Q: How does a binder grip a surface where exposed hydrophobic side chains lie among acidic and basic ones? It has to cover the greasy parts without leaving buried charges unpaired. That is the problem posed by this DUF309 domain-containing protein from Roseobacteraceae.

The target sequence: MTPPPAWRPPHAYVPGQTPRHADGLFDRFGFDIDDIKGSDRWGLALAFIRDGYFWEAHELLEPIWIALPEESAERRIVQGLIQMANAGLKRRMKRDKAVARLEAIAQDLLAGARGHPGKAILGLNDSEIEALWRSALHRLPQAI

The starting minibinder, 88 residues long: MKKKKKKEKLTEEEEKFFEEEFEYLKRRIKRKLEKYAGFPAEEVDDFFKEIKSIFKDIMLELIANGDPSFPDPEDDFKILELFLKKNR

This is the structural model for those sequences.
Amino acid sequence: MTPPPAWRPPHAYVPGQTPRHADGLFDRFGFDIDDIKGSDRWGLALAFIRDGYFWEAHELLEPIWIALPEESAERRIVQGLIQMANAGLKRRMKRDKAVARLEAIAQDLLAGARGHPGKAILGLNDSEIEALWRSALHRLPQAI
Amino acid sequence: MKKKKKKEKLTEEEEKFFEEEFEYLKRRIKRKLEKYAGFPAEEVDDFFKEIKSIFKDIMLELIANGDPSFPDPEDDFKILELFLKKNR
Repeated sequence: MTPPPAWRPPHAYVPGQTPRHADGLFDRFGFDIDDIKGSDRWGLALAFIRDGYFWEAHELLEPIWIALPEESAERRIVQGLIQMANAGLKRRMKRDKAVARLEAIAQDLLAGARGHPGKAILGLNDSEIEALWRSALHRLPQAI
Repeated sequence: MKKKKKKEKLTEEEEKFFEEEFEYLKRRIKRKLEKYAGFPAEEVDDFFKEIKSIFKDIMLELIANGDPSFPDPEDDFKILELFLKKNR
């Protein structure tokens, strides 16, 4: 197992609170459609969810989502992770209605994609997905 | 029947905000479609011309109901799915 890149963006982008990132900031982190789970972009996106770089995780995952087959379980999982990250972002923006809506969407996508207990999709089993969820939503600041 | 408040038009300040945010949204999605799905820039530009008024109507409704978010990152998926269905 290859650890994800250690690099982190200079800040987490939160619309209205922090500056936008430069275009192409993530271009150097590629993925191979035939080995997504072994790709730098994938590993970095998961690390960003854990560390609270939610907008950035969304930007990393979206090209992977574009490349995946429309009806694949992998595509549903990637979309679910993006919506989990979007919920985390909206929590930082204090948009409570959006948080609740996005959490419901993400939960449905993640539950619907797995099908069988214990089956890993893109290297993620149920407990790893739950750990990411807790990271994104439990690590959201209660700090006001 | 669910009737929401309606705002008839954007102020000049809101119009400037909309133009800036819509262009930023377009730039991000266009880059992804060109780079990762191979679509020509003209095809993406034409698509965004078609949907611009729809996004303006959404913004009017959001502002009228006290929710001035725009664009929402969730909108990337709606745009990408619509584009890909029309062009694949």

A: Every structure here is predicted, and every change in binding is computed from those structures rather than measured. Each design is compared with its parent, the best binder so far.

Q: In binder helix 1, E21 pairs with target R20, R31 and K35 meet target D27, and K32 pairs with target E59 and E62. What does E21→M + R31→A + K32→Y + K35→F do?

A: Predicted binding is far weaker, and no reliable pose emerges. Removing several salt bridges at once is the likely cause.

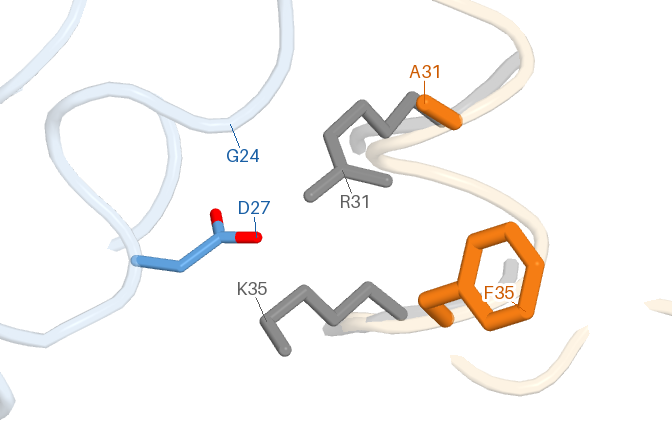
K35→F and R31→A overlaid on the parent's pose near target G24 and D27, with old side chains gray, new ones orange and target residues blue. Each close-up shows one of several predicted models, with close polar atoms joined by dashes; the description keeps to bonds found in a majority of the models.

Q: What about R28→N + K32→E + D76→H + F77→I? R28 touches target W55 and, like K32, target E59. In helix 3, D76 hydrogen-bonds to target H58, and F77 lies against target W65, Q79, I82 and Q83.

A: It is expected to hurt. N28 hardly reaches its partners, H76 loses the hydrogen bond, and I77 loses target Q83. E32 faces target E59 and E62, so repulsion probably contributes.

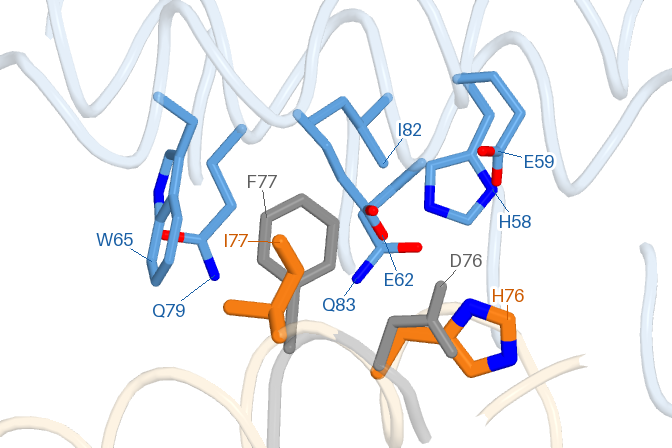
F77→I and D76→H near target H58, W65, Q79 and I82.

Q: And R27→V + Y36→M + D76→N? Besides D76's bond, this involves R27's salt bridge to target D23 and Y36, which rests on target F31 and P63 and hydrogen-bonds to target R41.

A: It comes out far behind in the prediction. M36 keeps the packing without the hydrogen bond, V27 only grazes target D23, and N76 has no lasting contact. The lost polar links may add up.

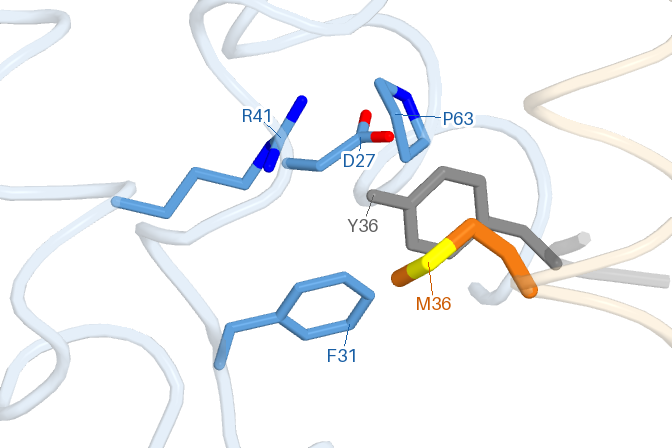
Y36→M near target F31, R41 and P63.

Q: How does I54→L + G66→E + F77→Q + L84→F fare? I54 in helix 2 and G66 in the loop have no stable partners, while F77 and L84 both touch target W65.

A: It is predicted to be helpful and becomes the parent. Q77 still lies against target W65 and I82 but adds hydrogen bonds to target E62 and Q79, while F84 covers target W65 and I66. L54 and E66 make no steady contact. An amide may suit the partly polar surroundings of position 77, though no mutation is isolated.

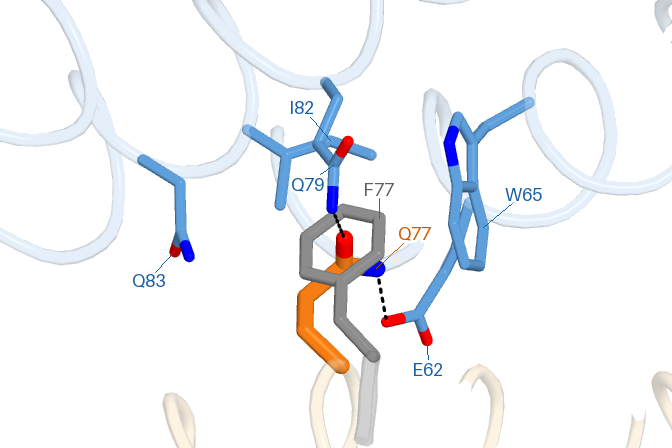
F77→Q among target E62, W65, Q79, I82 and Q83.

Q: What of Y36→L alone, at the tyrosine touching target F31, R41 and P63?

A: It is computed to be unfavorable. L36 retains only target P63, suggesting that tyrosine's reach and hydroxyl are useful here.

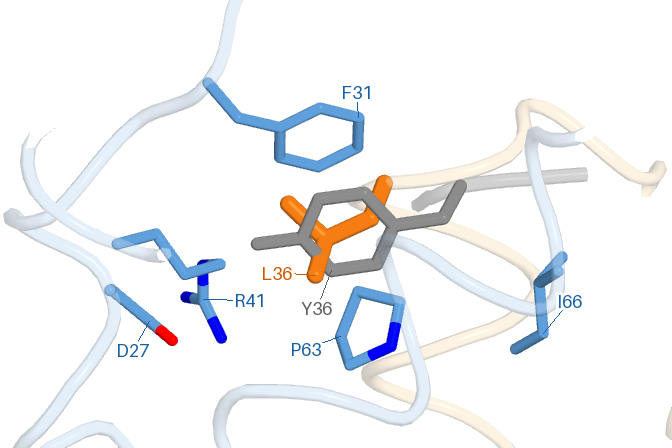
Y36→L near target F31, R41 and P63.

Q: And E15→Q + F70→E + P73→G? Of these, only P73, early in helix 3, has a steady partner, target L89.

A: Predicted binding is much weaker. Binder E70 just brushes target K90, G73 scarcely meets target H58 and N86, and binder D67 loses its salt bridge to target R95. The loop may be unsettled, but the contacts give no firm explanation.

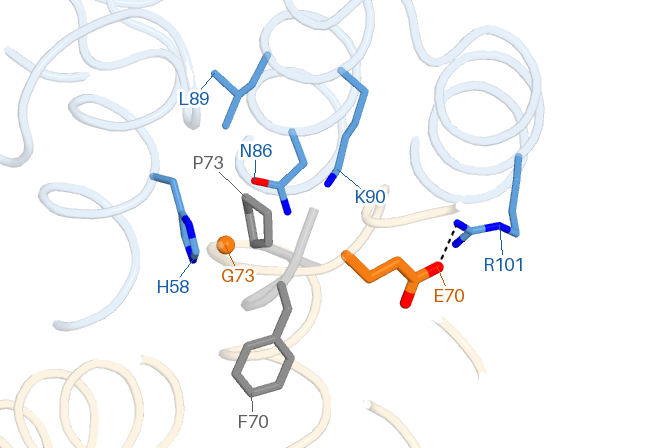
P73→G and F70→E near target H58, N86, L89 and K90.

Q: What happens with E21→K + D67→G + Q77→T + R88→M? E21 and D67 pair with target R20 and R95, Q77 bonds to target E62 and Q79, and R88 sits near target R75.

A: It is predicted to be very harmful, with no dependable pose. Plausibly, lysine repels target R20, glycine gives up a salt bridge, and threonine lacks glutamine's reach.

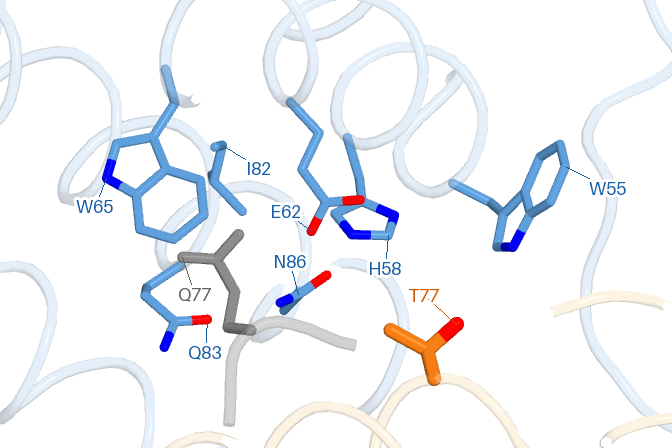
Q77→T overlaid on the parent's pose near target E62, W65 and I82.

Q: Take E21→N + E74→A + Q77→N. E21 and Q77 have those same partners, and E74 pairs with target R101 and touches target L102.

A: It comes out level in the prediction, so the parent stays. N21 hydrogen-bonds to target R20, the backbone of A74 to target N86, and N77 to target E62, Q79 and Q83. These bonds may offset the lost salt bridges.

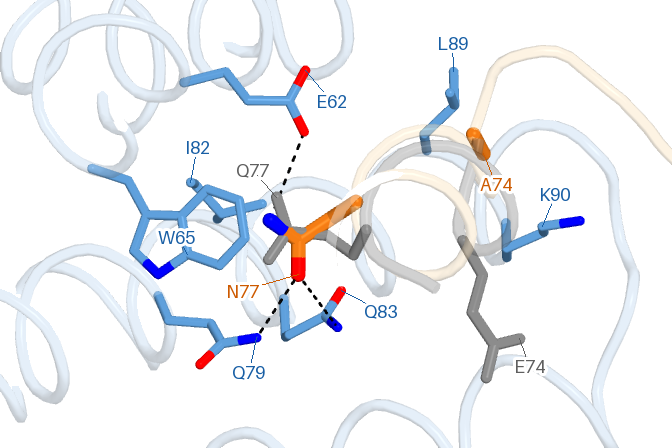
Q77→N and E74→A near target E62, Q79, Q83 and K90.

Q: What about D76→S? The aspartate rests on target H58, close to the target acids E59 and E62.

A: It is predicted to be harmless, without a gain. S76 hydrogen-bonds to target H58 and E62, so the nearby like charges apparently cost the parent little.

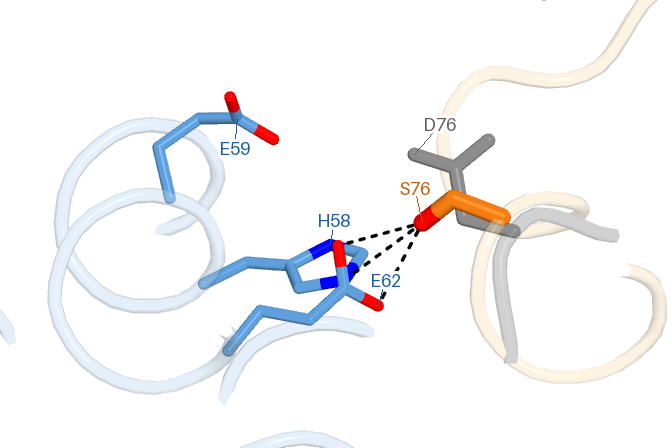
D76→S beside target H58, E59 and E62.

Q: And E21→R + Y24→F + R28→F + L80→E? E21 and Y24 meet target R20, R28 meets target W55 and E59, and L80 sits against target E62, W65 and I66.

A: It is expected to hurt badly, and the binder cannot be placed with confidence. Likely liabilities are arginine facing target R20 and an acid pressed onto a hydrophobic patch beside target E62.

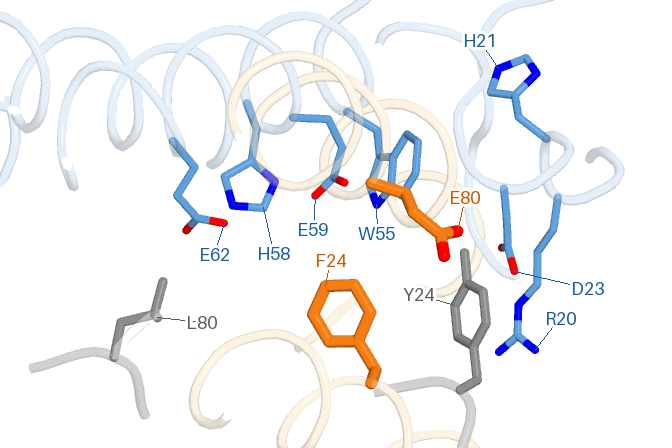
L80→E and Y24→F overlaid on the parent's pose near target R20, W55 and E62.

Q: Does R88→K matter, at the binder's tip near target R75?

A: Predicted binding is about the same. K88 has no stable contact, suggesting that this like-charge encounter matters little.

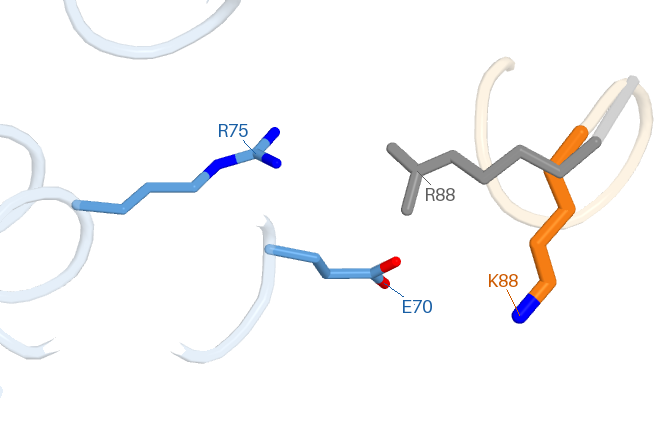
R88→K near target E70 and R75.

Q: And K32→H, where lysine forms salt bridges with target E59 and E62?

A: It is computed to be neutral and is not kept. H32 hydrogen-bonds to target E62 and lies against it and target P63, while binder Q77 loses its bond to that glutamate. A hydrogen-bond donor may be enough at position 32.

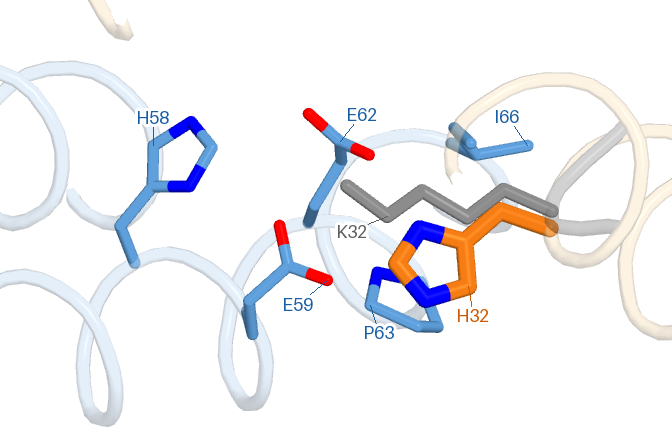
K32→H near target E59, E62 and P63.

Q: How about E21→W + D72→Y + L80→I? E21 and the loop's D72 pair with target R20 and K90, and L80 touches target E62, W65 and I66.

A: It falls far behind in the prediction. W21 hardly meets target R20, Y72 rests on target P15 and M93, and I80 keeps leucine's partners. Binder D67 also loses target R95, so missing salt bridges are the likelier cause.

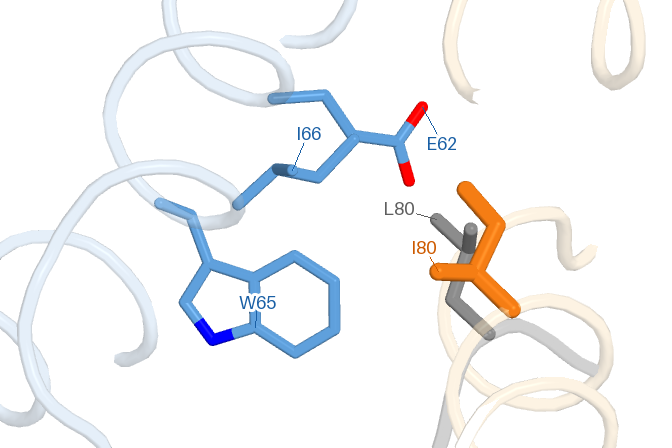
L80→I against target E62, W65 and I66.

Q: What does D67→E + F70→E + P73→G do? D67 pairs with target R95, F70 has no steady partner, and P73 touches target L89.

A: Predicted binding is stronger, and this becomes the parent. Binder E70 lies against target P15 and G16, the G73 backbone bonds to target N86, and binder E74 gains a salt bridge to target K90. E67 has no lasting contact. The loop may settle differently, but the contacts do not explain why the same mutations at 70 and 73 fare so much worse alongside E15→Q.

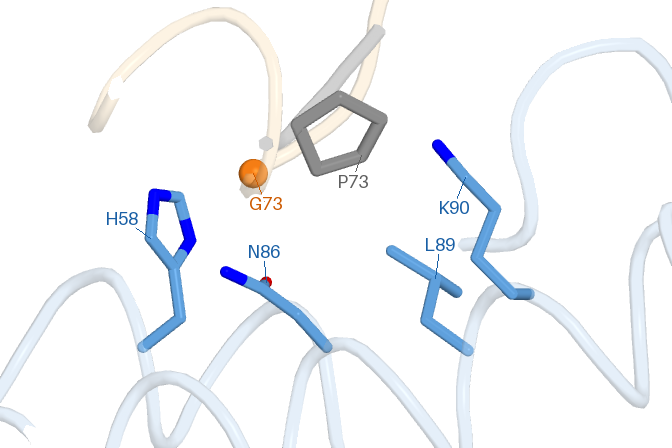
P73→G near target H58, N86, L89 and K90.

Q: And K78→H, at a helix 3 lysine close to the like charge of target R101?

A: It is computed to be highly unfavorable, leaving no trustworthy pose. The contacts do not account for this.

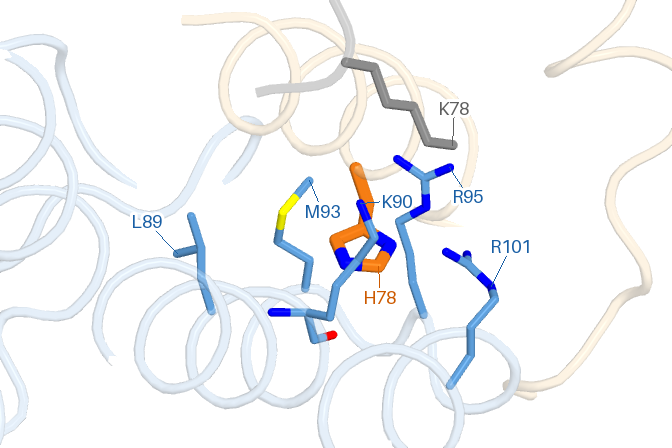
K78→H overlaid on the parent's pose near target K90, R95 and R101.

Q: What about P71→F, at a loop proline that grazes target P15?

A: It comes out ahead in the prediction and is carried forward. F71 also only grazes that residue, but binder Y24 gains target Y13 and binder L62 gains target R95. The benefit is probably indirect, perhaps through loop shape.

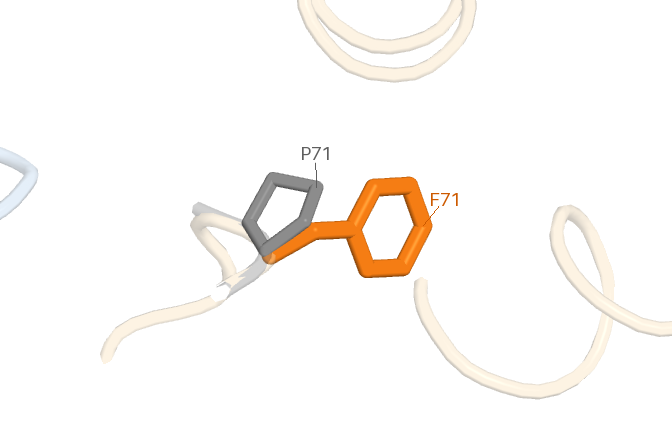
P71→F, with no target residue near enough to be drawn.

Q: Consider R31→K + Q77→F + E81→Q + F84→H. R31 meets target D23 and D27, Q77 and E81 both bond to target Q79, and F84 covers target W65 and I66.

A: It is predicted to be harmful. K31 keeps the salt bridge to target D27, but F77 and Q81 pack without hydrogen bonds, and H84 turns to target E70. Losing both polar bonds and hydrophobic cover may be responsible.

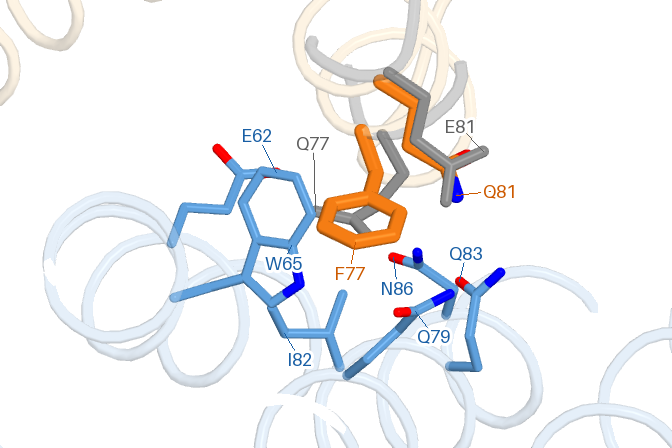
Q77→F and E81→Q near target E62, W65, Q79 and I82.

Q: And E12→K + R31→K + D76→S? E12 has no steady partner, R31 meets target D23 and D27, and D76 bonds to target H58.

A: Predicted binding is essentially unchanged, so the parent stays. K31 still pairs with target D27 and S76 bonds to target E62, which probably makes them adequate substitutes.

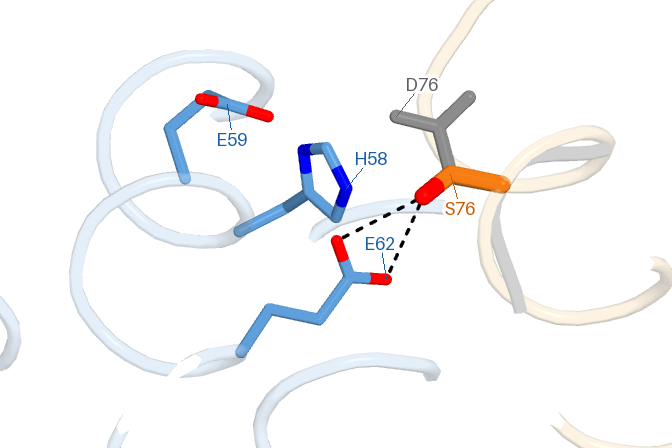
D76→S near target H58, E59 and E62.

Q: What of F17→I + F22→Y + R31→K + E81→Q? Neither helix 1 phenylalanine has a stable target contact, R31 is as before, and E81 meets target W65 and Q79.

A: It is predicted to be harmless but no better. K31 holds target D27, while Q81 only skims its neighbors. Binder K32 and Y36 gain target I66 and binder R28 pairs with target E59, possibly compensating.

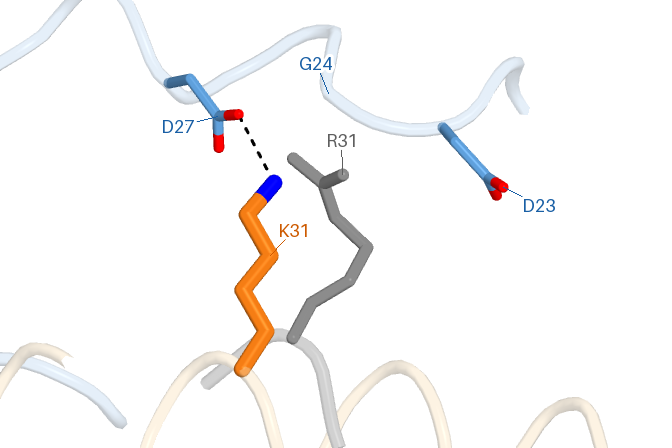
R31→K near target D23, G24 and D27.

Q: Which design is best overall?

A: The one carrying I54→L + G66→E + D67→E + F70→E + P71→F + P73→G + F77→Q + L84→F: MKKKKKKEKLTEEEEKFFEEEFEYLKRRIKRKLEKYAGFPAEEVDDFFKEIKSLFKDIMLELIANEEPSEFDGEDDQKILELFFKKNR

Its predicted binding is far stronger than the starting binder's. The interface is modelled with confidence, and in it binder E67 does pair with target R95.

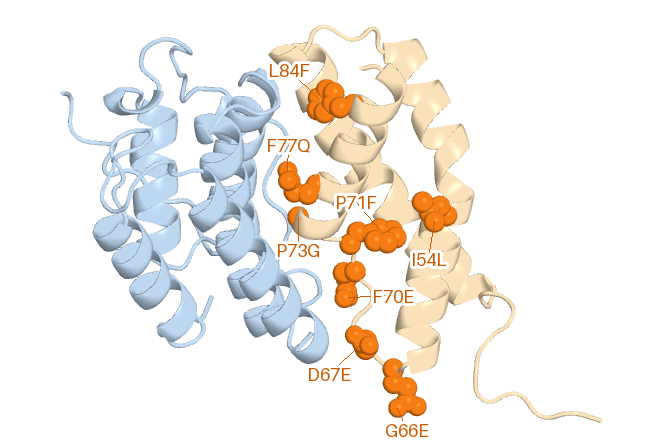
The final complex, with the target pale blue, the binder pale orange and side chains that differ from the start as orange spheres.

Q: So what does this target want from a binder?

A: The predictions favor hydrophobic cover for target W65 and I66, supplied by binder L80 and F84, next to an amide at 77 that bonds to target E62 and Q79. Along helix 1, they favor tyrosine at 36, basic residues at 27 and 31 facing target D23 and D27, a cation or hydrogen-bond donor at 32, and an acid or possibly an amide at 21 for target R20. Acids at 67, 72 and 74 complement target R95, K90 and R101. Phenylalanine is favored at 71, while binder E70 and G73 come out ahead only together with E67.

Serine at 76 and lysine at 31 or 88 are tolerated. The predictions argue against leucine at 36 and histidine at 78 and, less certainly because the mutations come in groups, against acids at 32 or 80 and stripping several salt bridges without polar replacements.